Shaping a minibinder for a molybdopterin synthase sulfur carrier

An isoleucine stands just short of the double glycine that ends the molybdopterin synthase sulfur carrier subunit from Halobacteria. It gives this target a greasy side chain on a strand whose backbone is open to pairing. The binder is a 93-residue minibinder. All structures and binding changes described here come from computer prediction, and none was measured in a laboratory.

Target sequence: MYVRCHFFGPLREVVGEKTIEREADPGVTVDSLLTTIADDHPGLEELLFENEELRESMTITRNGKHVIYQDGPDTELEADDDIRVTPSIQGG

Starting binder: HIVKYFVKVKNEGGGLSESEQLKILAKIMLLLYDEFKKAKIPNWLILMTDDENDKEVLLVTVPKKSAKKALTIIEDVLRKNGFNAEPEKVPNQ

Here is the predicted structure of the unmutated complex.
């Protein structure tokens, strides 16, 4: 199956393109997909992960829904899913 | 009850590359972080995304009660630092 990953800000510069389409096995998670992509793009792992966990400063949506309201990094993906990964800052 | 603003770099004549526009947006993002923190704006979020024309912009979200104050801060940051950029309110859905 194929999924699409859209990167924003500094992530887009490291990846070198706006969107990566990936062939993935059924049951792939957000975390495992992003780990696989990071293995192919030098510098991306350090931007996405801290201590082998996805950084809290990364806002990730699956088909427009923030994965924090699903299963977080363990959210399972389906064919033709659109994943958006954007650096964010928040406060208050 | 969230209000959303885009912050868009003006690139009349196409003199700025995508990388240059991204650097401008990143500078604005950090300056807004400092000013929102100083002004004690509650529950704000700033992220990079694409607008309806597939152009990279900042998305700023704030509570409705803080929206006018936040917009003033955005406008002041853009003006005081000479950024060729403008805020645009995003309709809620």

At the start, the binder's second strand pairs with target Ile89 and Gly91, its first helix lies against target Ile89, Gly9 and Glu13, and its acidic residues meet target Arg12 and Lys18. Each round alters the incumbent, the best binder so far, and is compared with it.

What happens with Met29→Tyr + Pro42→Tyr? Met29, in the binder's first helix, rests against target Ser88 and Ile89, while Pro42, in a loop, grazes target Gly91 and Gly92. Predicted affinity falls sharply, and the variant cannot be placed reliably. A rigid ring may crowd the target strand, or losing proline may loosen the loop, but the pair does not separate these possibilities.

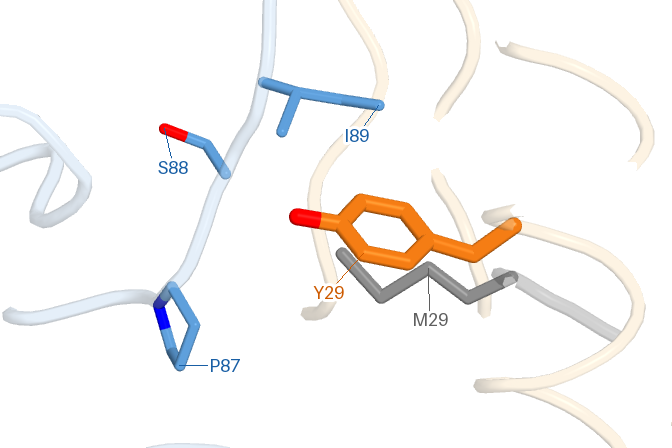
Met29→Tyr beside target Pro87, Ser88 and Ile89, with the old side chain gray, the new one orange and target residues blue. Dashes in these pictures mark polar contacts in a single prediction; the text goes by what most predictions agree on, which may be fewer bonds.

How does the binder fare with Asp50→Trp + Glu56→Met? Asp50, on the second strand, touches target Phe8, and Glu56, on the third, hydrogen-bonds to the backbone of target Gly9. Both form salt bridges with target Arg12. The modelled interface deteriorates, leaving the binding geometry uncertain. A likely cause is that neither hydrophobic replacement can balance the arginine's charge.

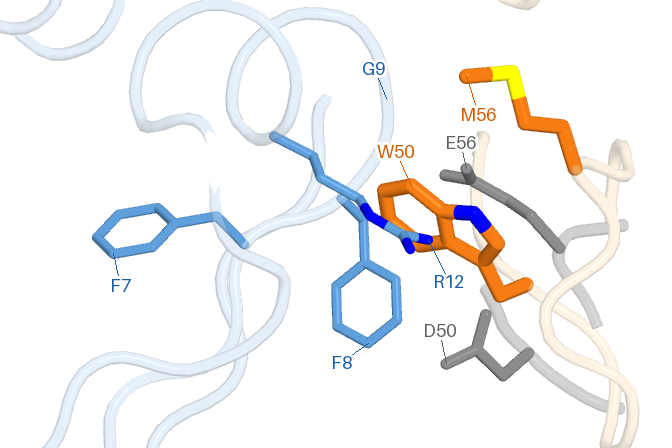
Asp50→Trp + Glu56→Met near target Phe8, Gly9 and Arg12.

What does Glu56→Lys do alone? It reverses the charge of a side chain that engages target Gly9 and Arg12. Predicted affinity is lower, and no dependable complex emerges. In this setting, trading attraction to the arginine for repulsion is a plausible cost.

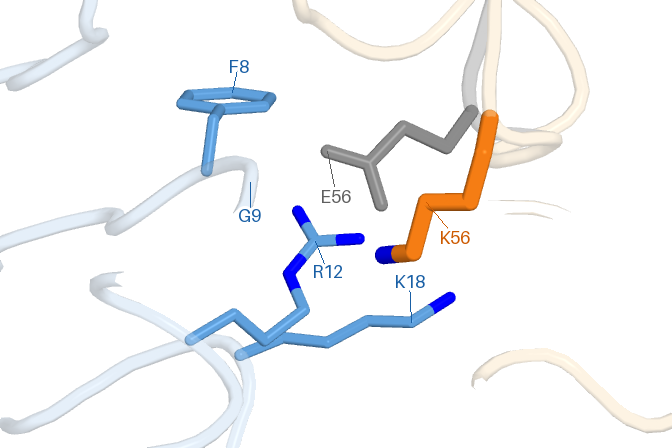
Glu56→Lys, overlaid on the incumbent's pose, with target Phe8, Gly9, Arg12 and Lys18.

And what of Glu56→Ile, which offers target Gly9 and Arg12 an uncharged, branched side chain? This substitution is predicted to be harmful, again without a trustworthy arrangement of the chains. Since isoleucine adds no positive charge, losing glutamate's polar contacts may be enough to hurt the starting design.

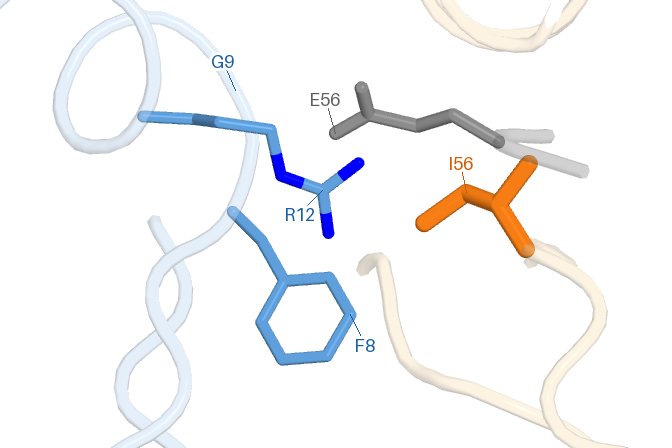
Glu56→Ile beside target Phe8, Gly9 and Arg12.

What follows from Leu22→Val in the first helix, where leucine leans on target Gly9 and Glu13? Predicted affinity is about level, so the incumbent stays. The shorter valine keeps Gly9 but no longer reaches Glu13, while binder Asp50 gains salt bridges with target Lys18 and Arg84. These shifts may offset each other.

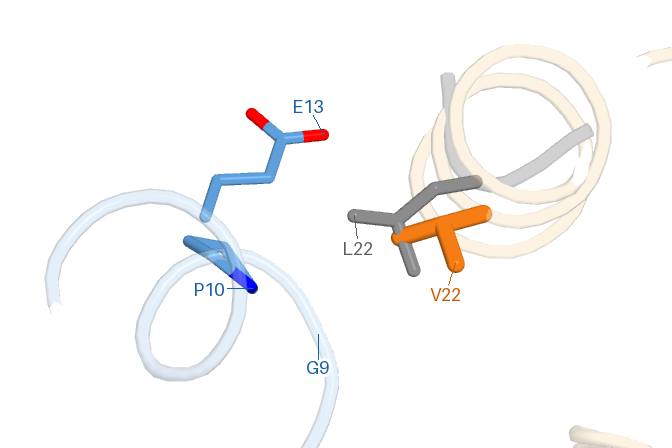
Leu22→Val with target Gly9, Pro10 and Glu13.

How does the second strand take Leu45→Asp? The leucine only brushes target Ser88, Ile89 and Gln90. The substitution is predicted to be harmless but brings no gain, and it is not kept. Asp45 lies against target Gln90, binder Met48 reaches target Gly9, and binder Asp54 loses a backbone hydrogen bond with target Lys18. The leucine probably contributes little to the interface.

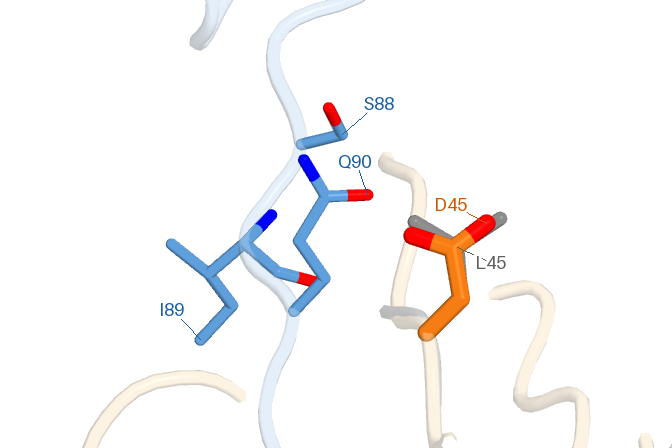
Leu45→Asp alongside target Ser88, Ile89 and Gln90.

What comes of Trp44→Phe + Leu47→Glu, both on the second strand? Trp44 covers target Ile89, Gln90 and Gly91 and pairs with the Gly91 backbone, while Leu47 touches target Thr86 and Ser88. Predicted affinity rises, and this variant becomes the incumbent. Phe44 gives up Ile89 but keeps the rest, and Glu47 retains leucine's partners. Elsewhere, binder Met48 meets target Pro10, while Asp54 and Glu56 lose their hydrogen bonds to the target. The smaller ring may suit the target's slender tail, but the contacts do not clearly explain the gain, and neither substitution can be credited alone.

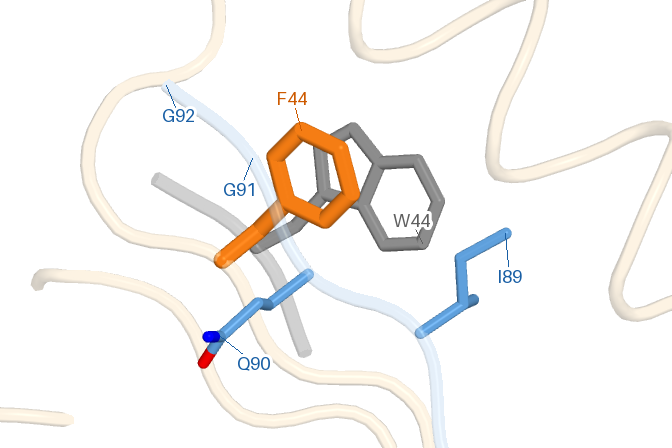
Trp44→Phe beside target Ile89, Gln90, Gly91 and Gly92.

Where does Asn43→Ile + Asp50→Trp lead? Asn43, on the second strand, pairs backbone to backbone with target Gly91, and Asp50 engages target Phe8 and Arg12. The modelled interface deteriorates badly, and the binder's position becomes uncertain. Tryptophan cannot make the salt bridge and has now appeared in two unfavorable pairs, although the branched isoleucine may share the blame.

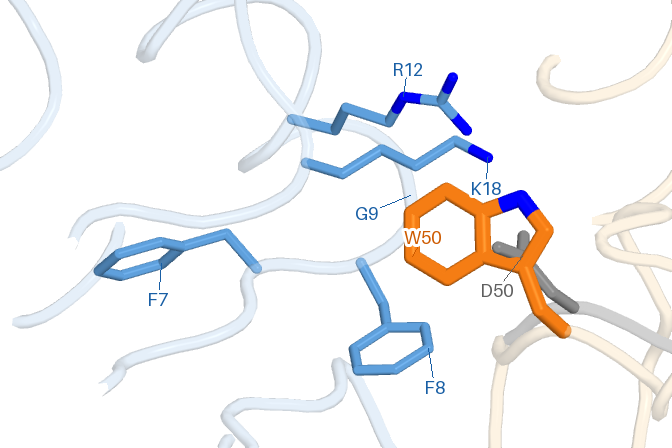
Asp50→Trp among target Phe8, Gly9, Arg12 and Lys18.

What is the effect of Asp54→Glu + Glu56→Lys on the third strand? Asp54 forms a salt bridge with target Lys18, whereas Glu56 now makes only glancing contact with target Arg12. Predicted affinity hardly moves, and the incumbent remains. Glu54 keeps the bridge and packs against Lys18. Lys56 sits near the like-charged Arg12 but forms a salt bridge with target Glu13. That new partner, the already weak role of Glu56 here, or the accompanying substitution could explain why lysine is tolerated this time.

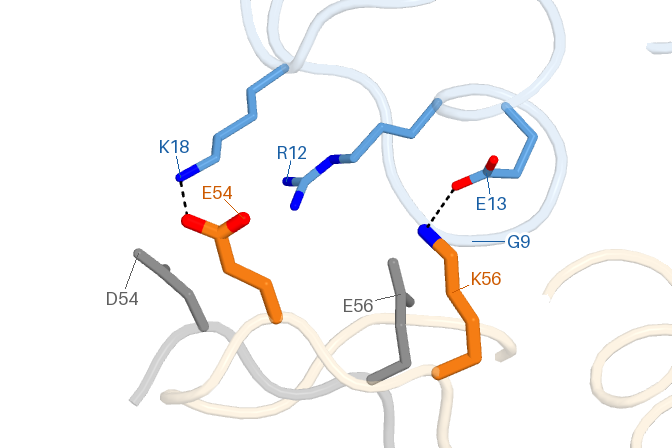
Asp54→Glu + Glu56→Lys with target Arg12, Glu13 and Lys18.

How does Asn43→Tyr + Ile46→Arg affect the second strand? Asn43 pairs with the backbone of target Gly91, and Ile46 both pairs with target Ile89 and packs against it. Predicted affinity is far lower, with no credible docking. Putting a charged arginine against a hydrophobic isoleucine is a likely penalty, though the tyrosine's part is unknown.

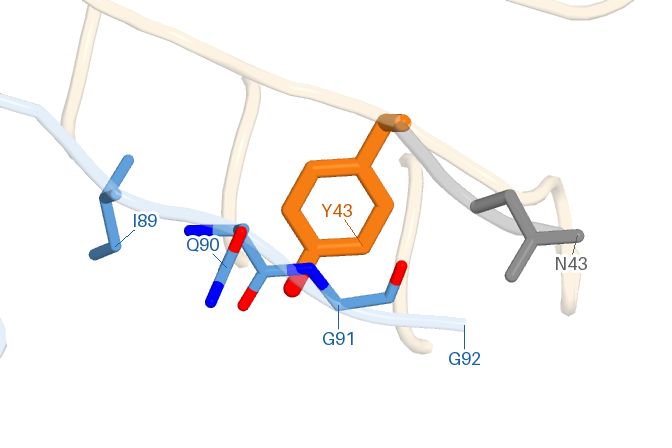
Asn43→Tyr, superimposed on the incumbent's pose, near target Ile89 through Gly92.

What about Asn43→Asp, which adds a charge opposite target Gly91 while preserving shape? The modelled interface is essentially as good as before, and the substitution is not carried forward. The backbone hydrogen bond survives, and binder Met48 picks up target Gly9. The pairing appears not to need asparagine's amide.

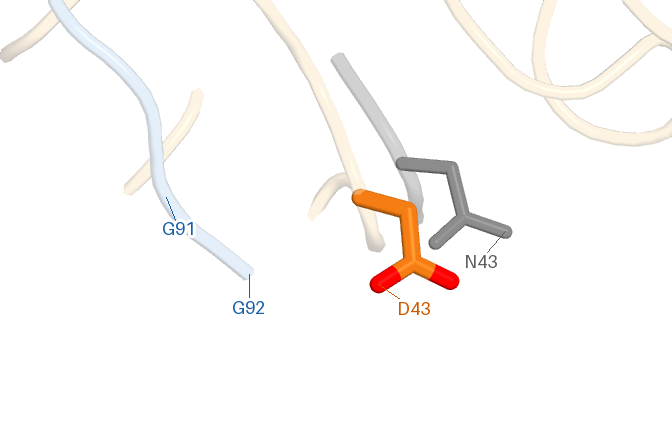
Asn43→Asp next to target Gly91 and Gly92.

What changes with Glu18→Tyr + Glu47→Gln? Binder Glu18, in the first helix, scarcely reaches target Glu13, and Glu47 rests on target Thr86 and Ser88. Predicted affinity holds steady, leaving the incumbent in place. Tyr18 packs against Glu13, Gln47 hydrogen-bonds to Thr86 while still touching Ser88, and binder Asp54 gains a salt bridge with target Arg12. Attractive-looking contacts need not add up to a better prediction.

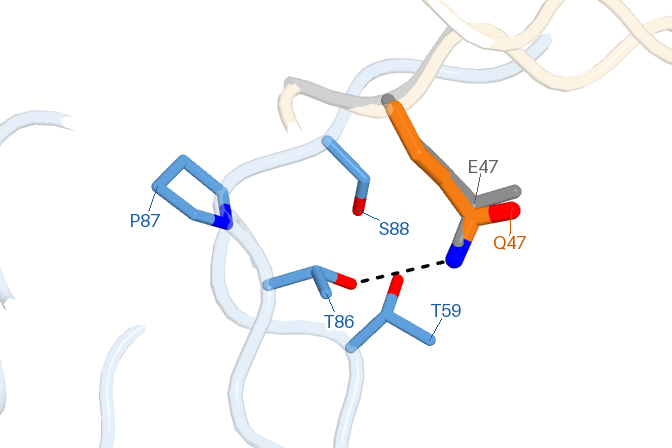
Glu47→Gln facing target Thr59, Thr86, Pro87 and Ser88.

How do the hydrophobic exchanges Phe44→Leu + Ile46→Met turn out? Phe44 lies over target Gln90 and Gly91, and Ile46 against target Ile89. Together they are predicted to be harmful. Both positions keep their backbone hydrogen bonds, but Leu44 loses Gln90, which binder Leu45 now touches, and Met46 no longer packs against Ile89. This suggests that side-chain shape matters even when strand pairing is intact.

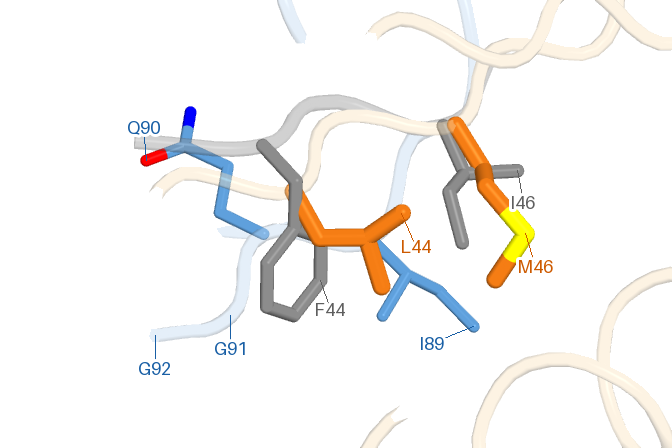
Phe44→Leu + Ile46→Met along target Ile89, Gln90 and Gly91.

What results from Asn43→Val + Thr49→Val? Asn43 holds the backbone of target Gly91, while Thr49, farther along the same strand, skims target Phe8, Arg84 and Thr86. Predicted affinity falls steeply, and the complex has no well-defined arrangement. Every round with a branched or bulky residue at binder position 43 has fared badly, which hints at a steric or backbone constraint, but each also carried a second substitution.

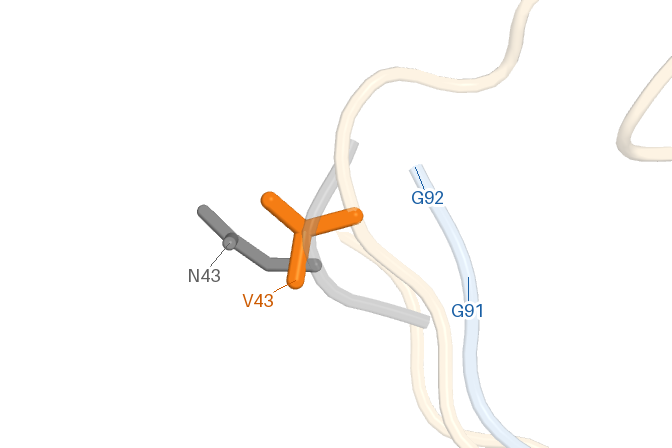
Asn43→Val beside target Gly91 and Gly92.

How does Met48→Phe play out on the second strand? Methionine touches target Pro10 and pairs with the backbone of target Pro87. The modelled interface improves, and Phe48 joins the incumbent. It packs against target Gly9, Pro10 and Pro87 and makes a backbone hydrogen bond with target Thr86, while binder Glu56 regains its bond to Gly9. Aromatic rings sit well against prolines and the exposed backbone of glycine, which probably explains the gain.

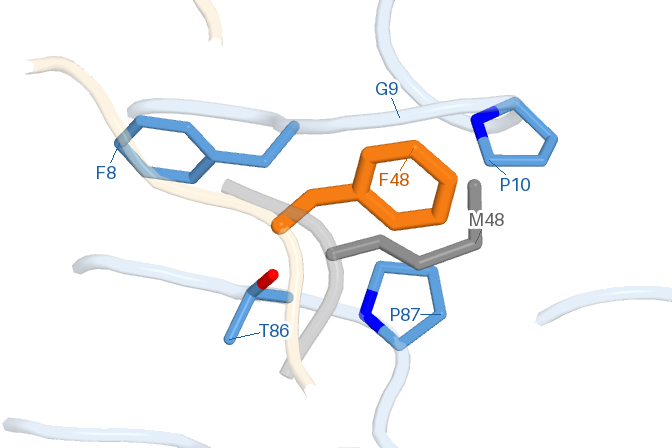
Met48→Phe among target Phe8, Gly9, Pro10, Thr86 and Pro87.

What does Lys37→Met + Glu47→Leu bring? Lys37, in the first helix, has no lasting contact with the target, and Glu47 lies on target Thr86 and Ser88. Predicted affinity is higher, so both are carried forward. Met37 lightly touches target Gly91 and Gly92, while Leu47 keeps glutamate's partners and adds target Thr59. Leucine may suit the threonine methyl groups, although its effect cannot be separated from methionine's.

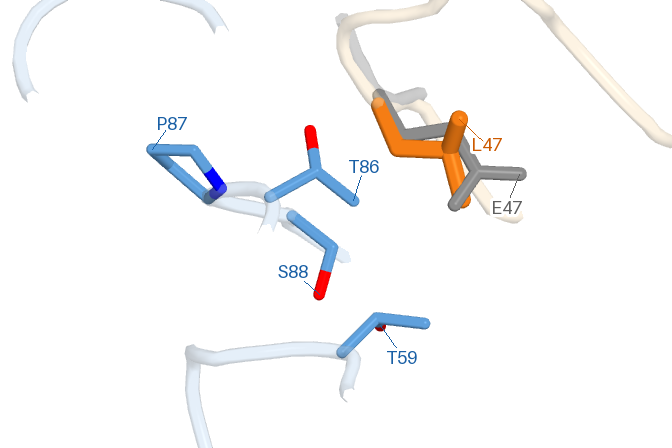
Glu47→Leu opposite target Thr59, Thr86, Pro87 and Ser88.

How does the incumbent respond to Tyr33→Val + Leu45→Arg? Tyr33 reaches from the first helix to target Ile89, and Leu45 just grazes target Ser88 through Gln90. Predicted affinity falls. Val33 still touches Ile89 and Arg45 meets Gln90, but binder Ile46 loses its packing against Ile89, and binder Leu22 parts from target Pro10. Since position 45 accepted a charge earlier, shrinking the tyrosine is the likelier cause, though this remains unproven.

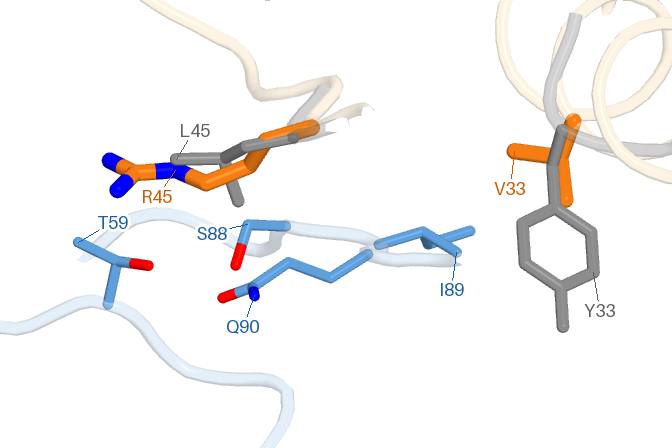
Tyr33→Val + Leu45→Arg with target Thr59, Ser88, Ile89 and Gln90.

What does Phe48→Met do in this background, where the ring spans target Phe8, Gly9, Pro10 and Pro87? It is predicted to be very harmful. Methionine pairs with the Pro87 backbone but packs only against Gly9, and binder Leu22 loses target Pro10. As a lone substitution, it supports the idea that the broad ring fills this patch better than a flexible chain can.

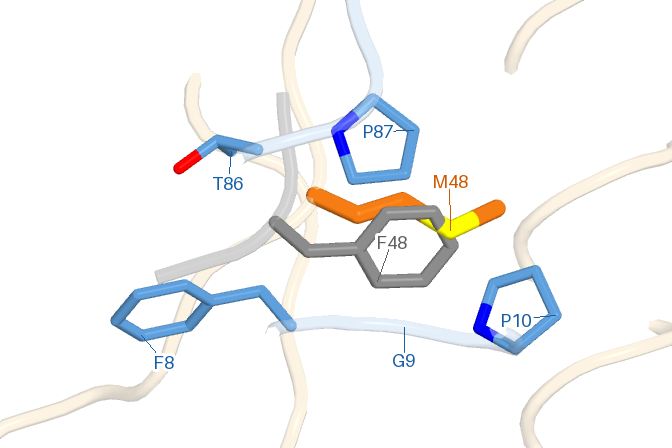
Phe48→Met beside target Phe8, Gly9, Pro10 and Pro87.

What happens when Asn43→Gly + Asp54→Gly removes both side chains? Asn43 pairs with target Gly91, and Asp54 forms a salt bridge with target Lys18. Predicted affinity is about the same, and the incumbent is retained. Gly43 preserves the pairing, while Gly54 makes a backbone hydrogen bond with Lys18 in place of the bridge. Neither side chain seems essential.

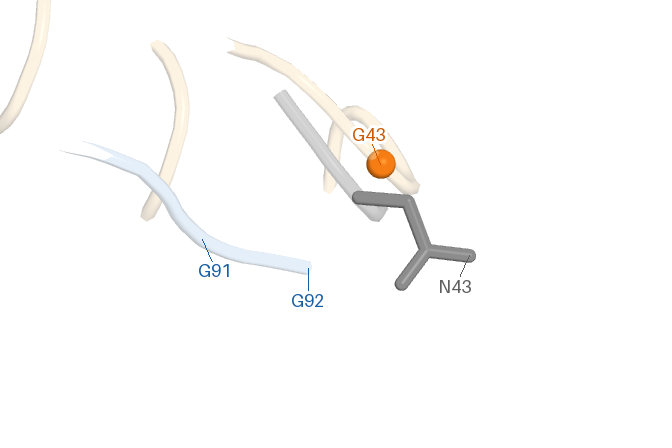
Asn43→Gly near target Gly91 and Gly92.

The best design overall differs from the start by Lys37→Met + Trp44→Phe + Met48→Phe, with leucine back at position 47. Its predicted affinity is far higher than the starting binder's, and its interface is modelled with confidence.

Final binder: HIVKYFVKVKNEGGGLSESEQLKILAKIMLLLYDEFMKAKIPNFLILFTDDENDKEVLLVTVPKKSAKKALTIIEDVLRKNGFNAEPEKVPNQ

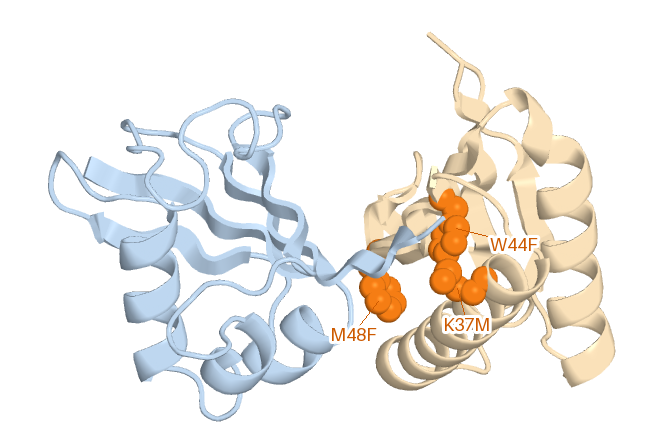
The whole final complex, with the target pale blue, the binder pale orange and side chains that differ from the start shown as orange spheres.

For this target, the predictions favor a binder strand that pairs with the backbone of target Ile89 and Gly91 and carries well-fitted hydrophobic side chains. The clearest preference is phenylalanine over methionine at binder position 48, against target Phe8, Gly9, Pro10 and Pro87. Evidence from paired substitutions supports binder Phe44 over the target's tail, Leu47 against its threonines, and Ile46, Met29 and Tyr33 around target Ile89, with binder Met37 at the edge.

The predictions also favor acidic partners for target Arg12, supplied by binder Asp50 and Glu56, although the need for Glu56 depends on context. Binder positions 18, 22, 45 and 54 allow some variation, and position 43 accepts asparagine, aspartate or glycine. They argue against stripping the acids from around target Arg12, disturbing the packing at target Ile89 with charge or a different shape, and, more tentatively, placing a branched or bulky residue at binder position 43.